# A nanobody interface with an Acidobacteriaceae protein

The target is a putative nucleic acid-binding protein from Acidobacteriaceae.

Target sequence: MNIYVDSSFLVAVYLSDTHSPGALRRIAQRPQIWLTPFHKVEMMHAIAQNVYRGDLTQGTAEKIRKGFVGDCESGVWSLTEMPAGVFESAAALALRHVSRIGGRTLDTLHVASAIELKAQHFWTFDERQAKLAKAAGLKVS

Starting nanobody, numbered sequentially along the chain: EVQLVESGGGLVQAGGSLRLSCVASGITISDYDIAWYRQPPGNERDWVATIAYVYTDYADSVKGRFTVSRDNAKNTLYLQMNSLEPEDTATYYCWDKANDIWGQGTLVTVSS

Folding the sequences together gives this model.
């Protein structure tokens, strides 16, 4: 089973929120979850924003960063490149859906990436992300 | 119906050791970031230690003396406290950040 996740899922895994228990239970089942370079950028950005807001110290942020890198190296995440044609696909999805549903550019890029990677499930805790993924025909959890 | 129950507190002489337990119900403790806090008499709660998915962390005042761990089979978080000092006297709490749930606390008294 091939799973695609958005940034809200990664935040839940590493940055403690109300969705952390659900996210951790899912990864404990050792599913195949694809991460792209886009996810790596988002994860570093989320860690840094938490330091900026005062929610994390620099020391804790470094431990989280190392933990994320370690999970990539050990195969918790299946690393892949950005799919060919994904930006054109994202632009087309935006024209088709965003005027009605809303969503941000990066929400659309996640949906396009999931489609191009032929993901069987899309995991997110973000309602807007979920609506866009569902409208594009993805199975959302 | 998430509950955290601390135990293991008591009276101990300076230099001694205690191991506190935090037993969880209503959650699987390995899925959660859990912290130990302590409240010295007449003071605010101070952070002591955190055990999270990819890290453990400790307040500077307890580094090298305290160790946090978990036993997933018993759904229990532990705080091993060594080389206790009178300033470690406090009520110790475990805290589930995701649900904002505290235990009732367990009192540790360190005599000189």
């Amino acid at each position: 089973m091939n799973i695609y996740v958005d940034s809200s899922f990664l935040v839940a895994v590493y940055l403690s929120d109300t969705h952390s228990p659900g996210a951790l239970r899912r990864i404990a089942q050792r599913p195949q979850i694809w991460l792209t370079p886009f996810h790596k950028v988002e994860m570093m950005h989320a860690i840094a924003q938490n330091v900026y807001r005062g929610d994390l110290t620099q020391g804790t942020a470094e431990k989280i960063r190392k933990g994320f890198v370690g999970d990539c190296e050990s195969g918790v995440w299946s690393l892949t490149e950005m799919p060919a044609g994904v930006f054109e696909s994202a632009a087309a999805l935006a024209l088709r859906h965003v005027s009605r549903i809303g969503g941000r550019t990066l929400d659309t890029l996640h949906v396009a990436s999931a489609i191009e990677l032929k993901a069987q499930h899309f995991w997110t805790f973000d309602e807007r992300q979920a609506k866009l993924a569902k409208a594009a025909g993805l199975k959302v959890s | 119906e998430v509950q955290l129950v601390e135990s293991g507190g008591g009276l101990v002489q300076a230099g001694g050791s205690l191991r506190l337990s935090c037993v969880a119900s209503g959650i699987t403790i390995s899925d959660y970031d859990i912290a130990w806090y302590r409240q010295p008499p007449g003071n605010e709660r101070d952070w002591v230690a955190t055990i999270a998915y990819v890290y453990t962390d400790y307040a500077d005042s307890v580094k090298g003396r305290f160790t946090v761990s978990r036993d997933n089979a018993k759904n229990t978080l532990y705080l091993q406290m060594n080389s206790l000092e009178p300033e470690d006297t406090a009520t110790y709490y475990c805290w589930d950040k995701a649900n904002d749930i505290w235990g009732q606390g367990t009192l540790v008294t360190v005599s000189s």

Every structure and effect described here comes from computational prediction, not measurement.

## The CDR2 loop

Is T56V predicted to be favourable or unfavourable for binding?

Result: Unfavourable, in the prediction. Binder Thr56 makes a backbone hydrogen bond with target Lys63. Valine swaps a hydroxyl for a methyl, and the binder can no longer be placed reliably. A backbone bond need not depend on that hydroxyl, so the cause is unclear. The starting design remains the current lead.

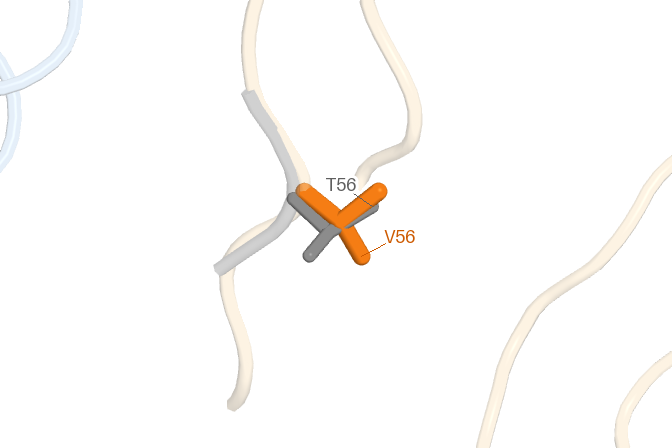
The T56V edit with no target residue near enough to draw; close-ups show the old side chain in gray, the new in orange and any target residues in blue. Each close-up shows one of several predicted models, with close polar atoms joined by dashes; the text goes by what most predictions agree on, which may be fewer bonds.

How would you characterise the modelled outcome of V54I?

Result: Impaired binding is predicted. Binder Val54 rests against target Tyr14 and Gly67, whereas isoleucine yields no dependable arrangement of the complex. A helical glycine lets a neighbour approach closely, so there may be little room for an extra carbon. Val54 stays.

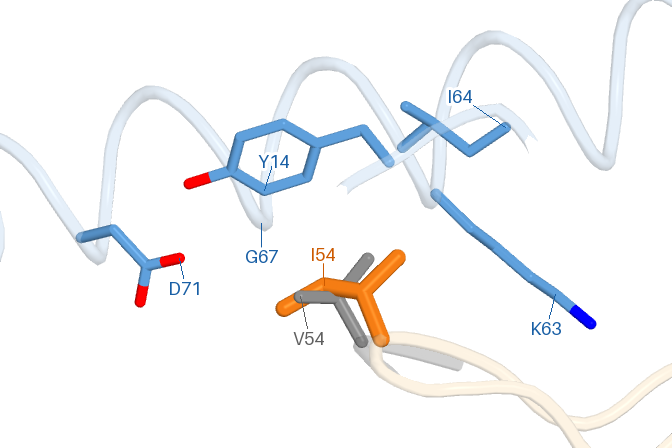
The V54I edit with target Tyr14, Lys63, Ile64, Gly67 and Asp71.

## CDR1 and the helix around target Pro21

In which direction, if any, does D31Y move predicted binding?

Result: Sharply upward, as modelled. Binder Asp31 lies against target Pro21 and Arg25, forming a salt bridge with the arginine. Tyrosine gives up the charge pair but keeps those neighbours and also reaches target Leu24 and Ala28. Covering this largely nonpolar helix face with a broad ring appears to be worth more than the salt bridge. This design becomes the current lead.

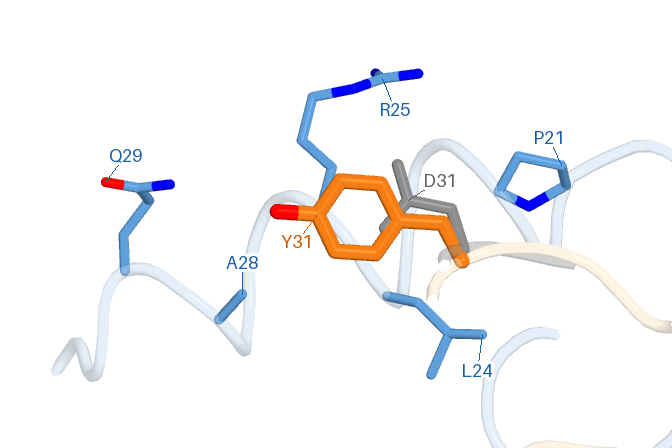
The D31Y edit with target Pro21, Leu24, Arg25 and Ala28.

What is Y32H expected to do to binding?

Result: It enhances predicted binding. Tyrosine and histidine alike sit against target Pro21, but with histidine present, binder Lys97 in CDR3 also meets target Ser16. The smaller ring may let the neighbouring loops settle closer to the target. Y32H joins D31Y in the current lead.

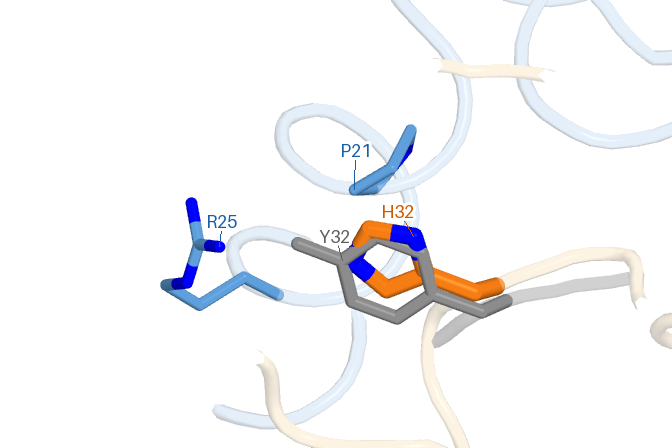
The Y32H edit with target Pro21 and Arg25.

Is modelled binding gained or reduced with S30A?

Result: Neither; the prediction is about the same. Binder Ser30 only grazes target Leu24, and alanine has no lasting contact, which suggests that the hydroxyl contributes little. The current lead is unchanged.

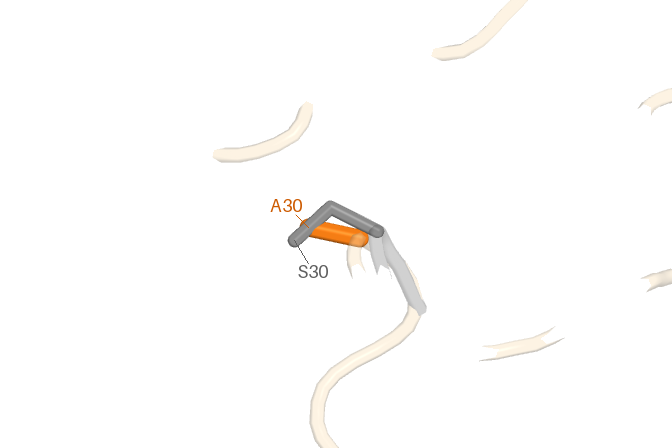
The S30A edit, with no target residue close enough to draw.

## Across CDR1 and CDR2

Does Y31T/T56V leave predicted affinity intact?

Result: No, computed affinity drops. Binder Thr31 still touches target Leu24 and Arg25 but loses the tyrosine's reach to Pro21 and Ala28. Binder Val56 keeps the backbone hydrogen bond with target Lys63, and binder Asp57 adds packing against target Thr60. Reduced helix coverage is a plausible cost, but T56V was unfavourable alone, so the loss cannot be assigned to either edit. Neither is kept.

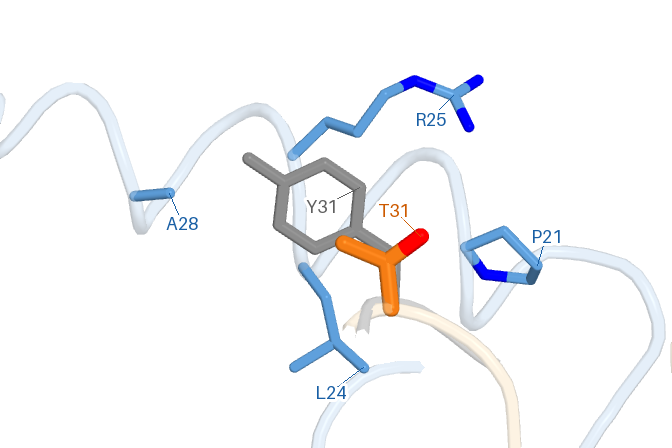
The Y31T edit with target Pro21, Leu24, Arg25 and Ala28.

Would you expect Y55L to be favourable or unfavourable?

Result: Strongly unfavourable for predicted binding. Binder Tyr55 lies across target Thr60, Lys63 and Ile64, on another helix. With leucine, the binder's position becomes uncertain. Leucine is hydrophobic but shorter and not flat, so this surface probably needs the ring's reach and shape. Tyr55 stays.

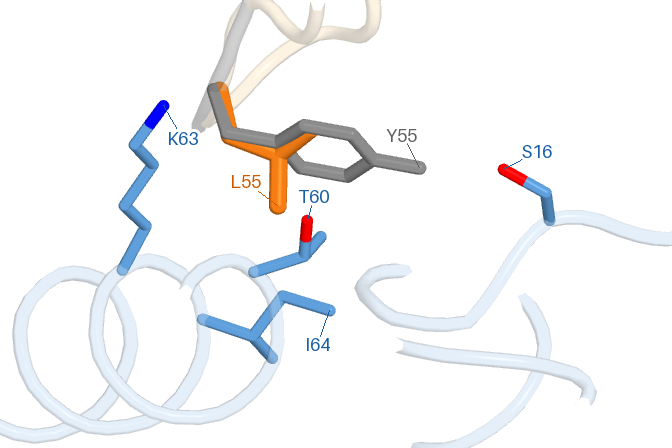
The Y55L variant laid onto the earlier design's pose, with target Ser16, Thr60, Lys63 and Ile64.

## The CDR1 loop and its edges

How would you describe the computed outcome of D33S?

Result: Essentially unchanged predicted binding. Binder Asp33 hydrogen-bonds to target Ser16, which the shorter serine only brushes. Meanwhile, binder Lys97 gains a hydrogen bond to the backbone of that same target residue, perhaps offsetting the loss. The current lead keeps Asp33.

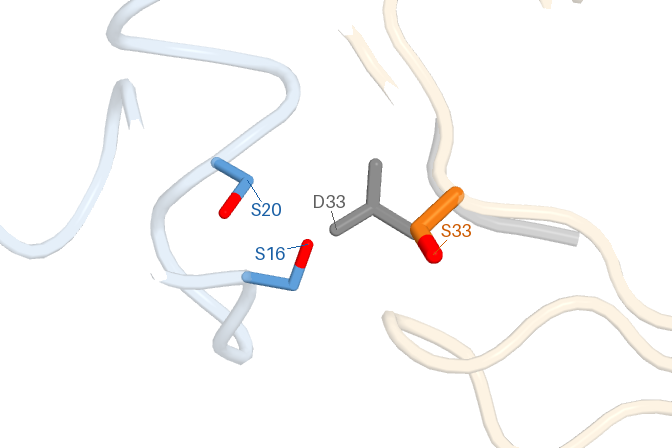
The D33S edit with target Ser16 and Ser20.

Which way, if either, does T28D/S30A shift modelled binding?

Result: Upward; predicted binding improves. Binder position 28 makes no persistent target contact as threonine or aspartate, and Ala30 loses the serine's glancing touch on target Leu24. The contacts do not explain the gain. S30A alone was neutral, which points to T28D or to the combination. Both edits enter the current lead.

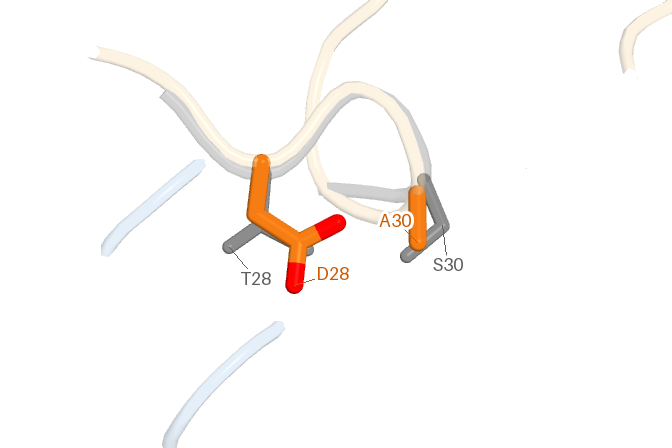
The T28D/S30A edits, with no target residue near enough to show.

What does H32Y/I34M do to predicted binding?

Result: It impairs binding in the model. The restored binder Tyr32 touches target Pro21, as histidine does, and adds a hydrogen bond to target Arg25. Binder position 34 has no consistent target contact before or after. The loss agrees with the earlier preference for His32, although methionine may contribute from within the nanobody. An added hydrogen bond does not guarantee a better design, and neither edit is kept.

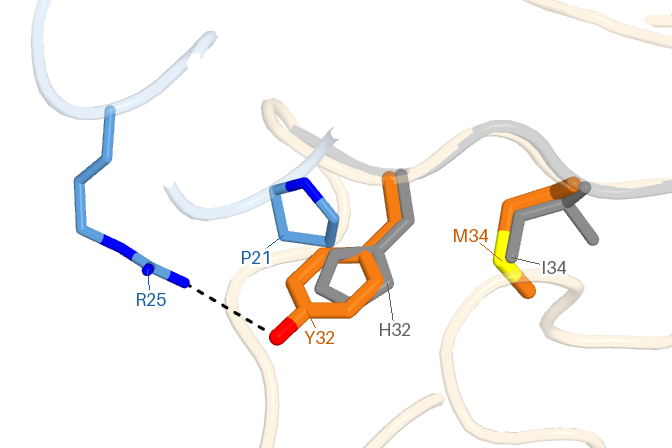
The H32Y/I34M edits with target Pro21 and Arg25.

## Around target Thr60, Lys63 and Ser16

With D57G, is computed binding gained or reduced?

Result: Greatly reduced, by prediction. Binder Asp57 hydrogen-bonds to target Thr60 and forms a salt bridge with target Lys63. Glycine removes the side chain, and no trustworthy placement of the binder emerges. Losing this polar anchor is a likely cause, though a more flexible backbone could also matter. Asp57 stays.

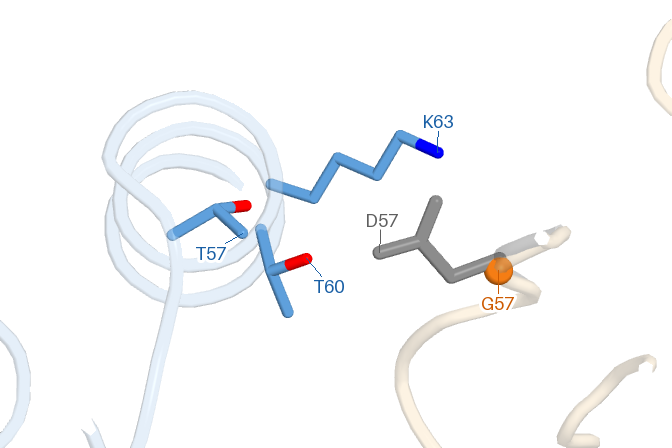
The D57G variant laid onto the earlier design's pose, with target Thr57, Thr60 and Lys63.

Is predicted affinity left intact by D33N/D57N?

Result: No, modelled affinity falls steeply. Each edit turns a charged carboxylate into a neutral amide of similar size. Binder Asn33 preserves the hydrogen bond and packing with target Ser16, and binder Val54 gains contact with target Ile64. Binder Asn57 still bonds to target Thr60, but the salt bridge to target Lys63 is gone. Since D33S removed a charge harmlessly, position 57 is the likelier source, although D57N is not tested alone. Both aspartates stay.

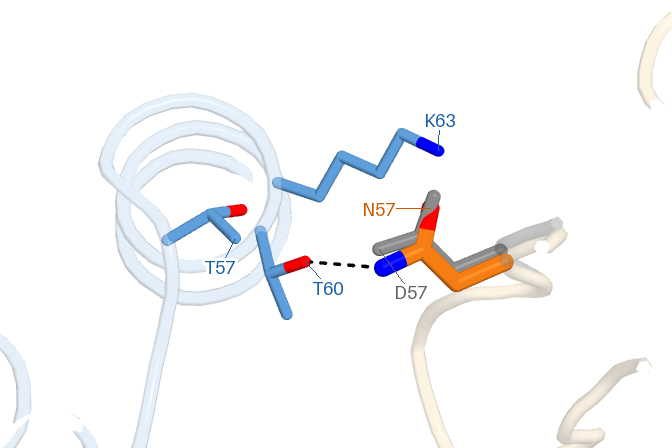
The D57N edit with target Thr57, Thr60 and Lys63.

## The target's Pro21 helix and the loop before it

Should we expect Y31K to favour or disfavour binding?

Result: It strongly disfavours predicted binding. Binder Lys31 retains contact with target Pro21, Leu24 and Arg25 but misses Ala28, while binder Val54 picks up target Ile64. A flexible chain probably covers the helix less well than a ring, and its positive charge may be repelled by target Arg25. Tyr31 stays.

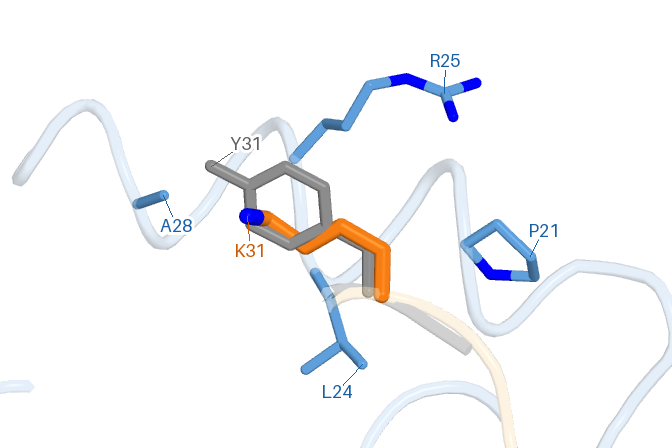
The Y31K edit with target Pro21, Leu24, Arg25 and Ala28.

What binding outcome would you predict for D57N/A98H?

Result: Impaired binding, as computed. Binder His98 keeps the alanine's contact with target Pro21 and adds a hydrogen bond to the backbone of target Asp17. Binder Asn57 hydrogen-bonds to target Thr60 and Lys63 but forms no salt bridge. Elsewhere, binder Val54 gains target Ile64, while binder Asp33 and Tyr53 lose packing against target Ser16 and Asp71, respectively. The missing charge is again a plausible cost, and the histidine's own effect is unresolved. Neither edit is kept.

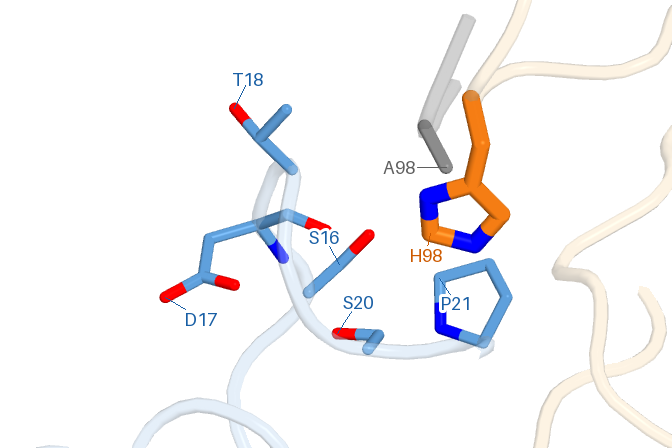
The A98H edit with target Ser16, Asp17, Thr18, Ser20 and Pro21.

## The patch beside target Asp71

In which direction, if any, does Y53R take predicted binding?

Result: Downward; modelled binding deteriorates. Binder Tyr53 nestles among target Val13, Tyr14, Leu24, Ile27 and Asp71, hydrogen-bonding to the aspartate. Arginine forms a salt bridge there and keeps target Leu24 and Ile27, but loses Val13 and Tyr14. Binder Asp57 also gains packing against target Lys63. The new charge pair apparently cannot repay the loss of a ring in these mostly hydrophobic surroundings. Tyr53 stays.

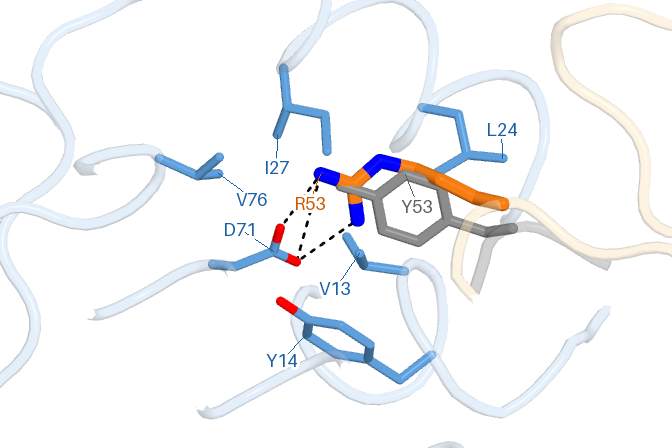
The Y53R edit with target Val13, Tyr14, Leu24, Ile27 and Asp71.

## The whole interface

The best design overall carries T28D/S30A/D31Y/Y32H. It is predicted to bind far better than the starting nanobody, with a confidently modelled interface.

Final sequence: EVQLVESGGGLVQAGGSLRLSCVASGIDIAYHDIAWYRQPPGNERDWVATIAYVYTDYADSVKGRFTVSRDNAKNTLYLQMNSLEPEDTATYYCWDKANDIWGQGTLVTVSS

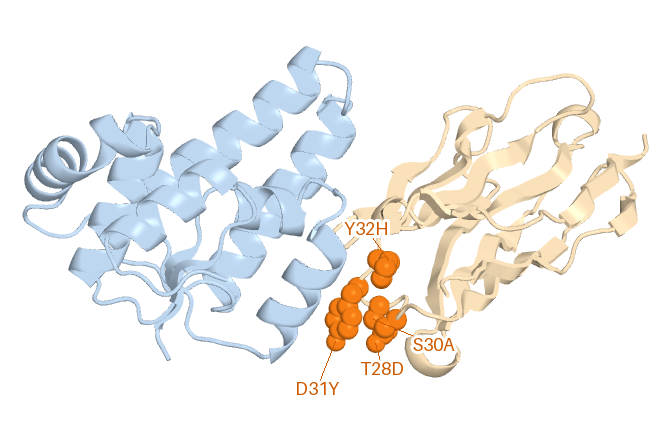
The final complex, with the target in pale blue, the binder in pale orange and the side chains that differ from the start as orange spheres.

What, then, does this target want from a binder? The predictions favour aromatic rings against its helices: binder Tyr31 on the target face from Pro21 to Ala28, binder Tyr53 in the hydrophobic patch beside target Asp71, and binder Tyr55 across target Thr60, Lys63 and Ile64. They also favour a negative charge opposite target Lys63, since every design lacking binder Asp57 fares worse.

Around these anchors, the predictions prefer binder His32, a compact Val54 and Thr56. Binder position 33 tolerates serine, and Asp28 with Ala30 helps for reasons the contacts do not reveal. They argue against enlarging Val54, neutralising Asp57, or trading the anchoring tyrosines for smaller or charged side chains, even when a salt bridge is on offer.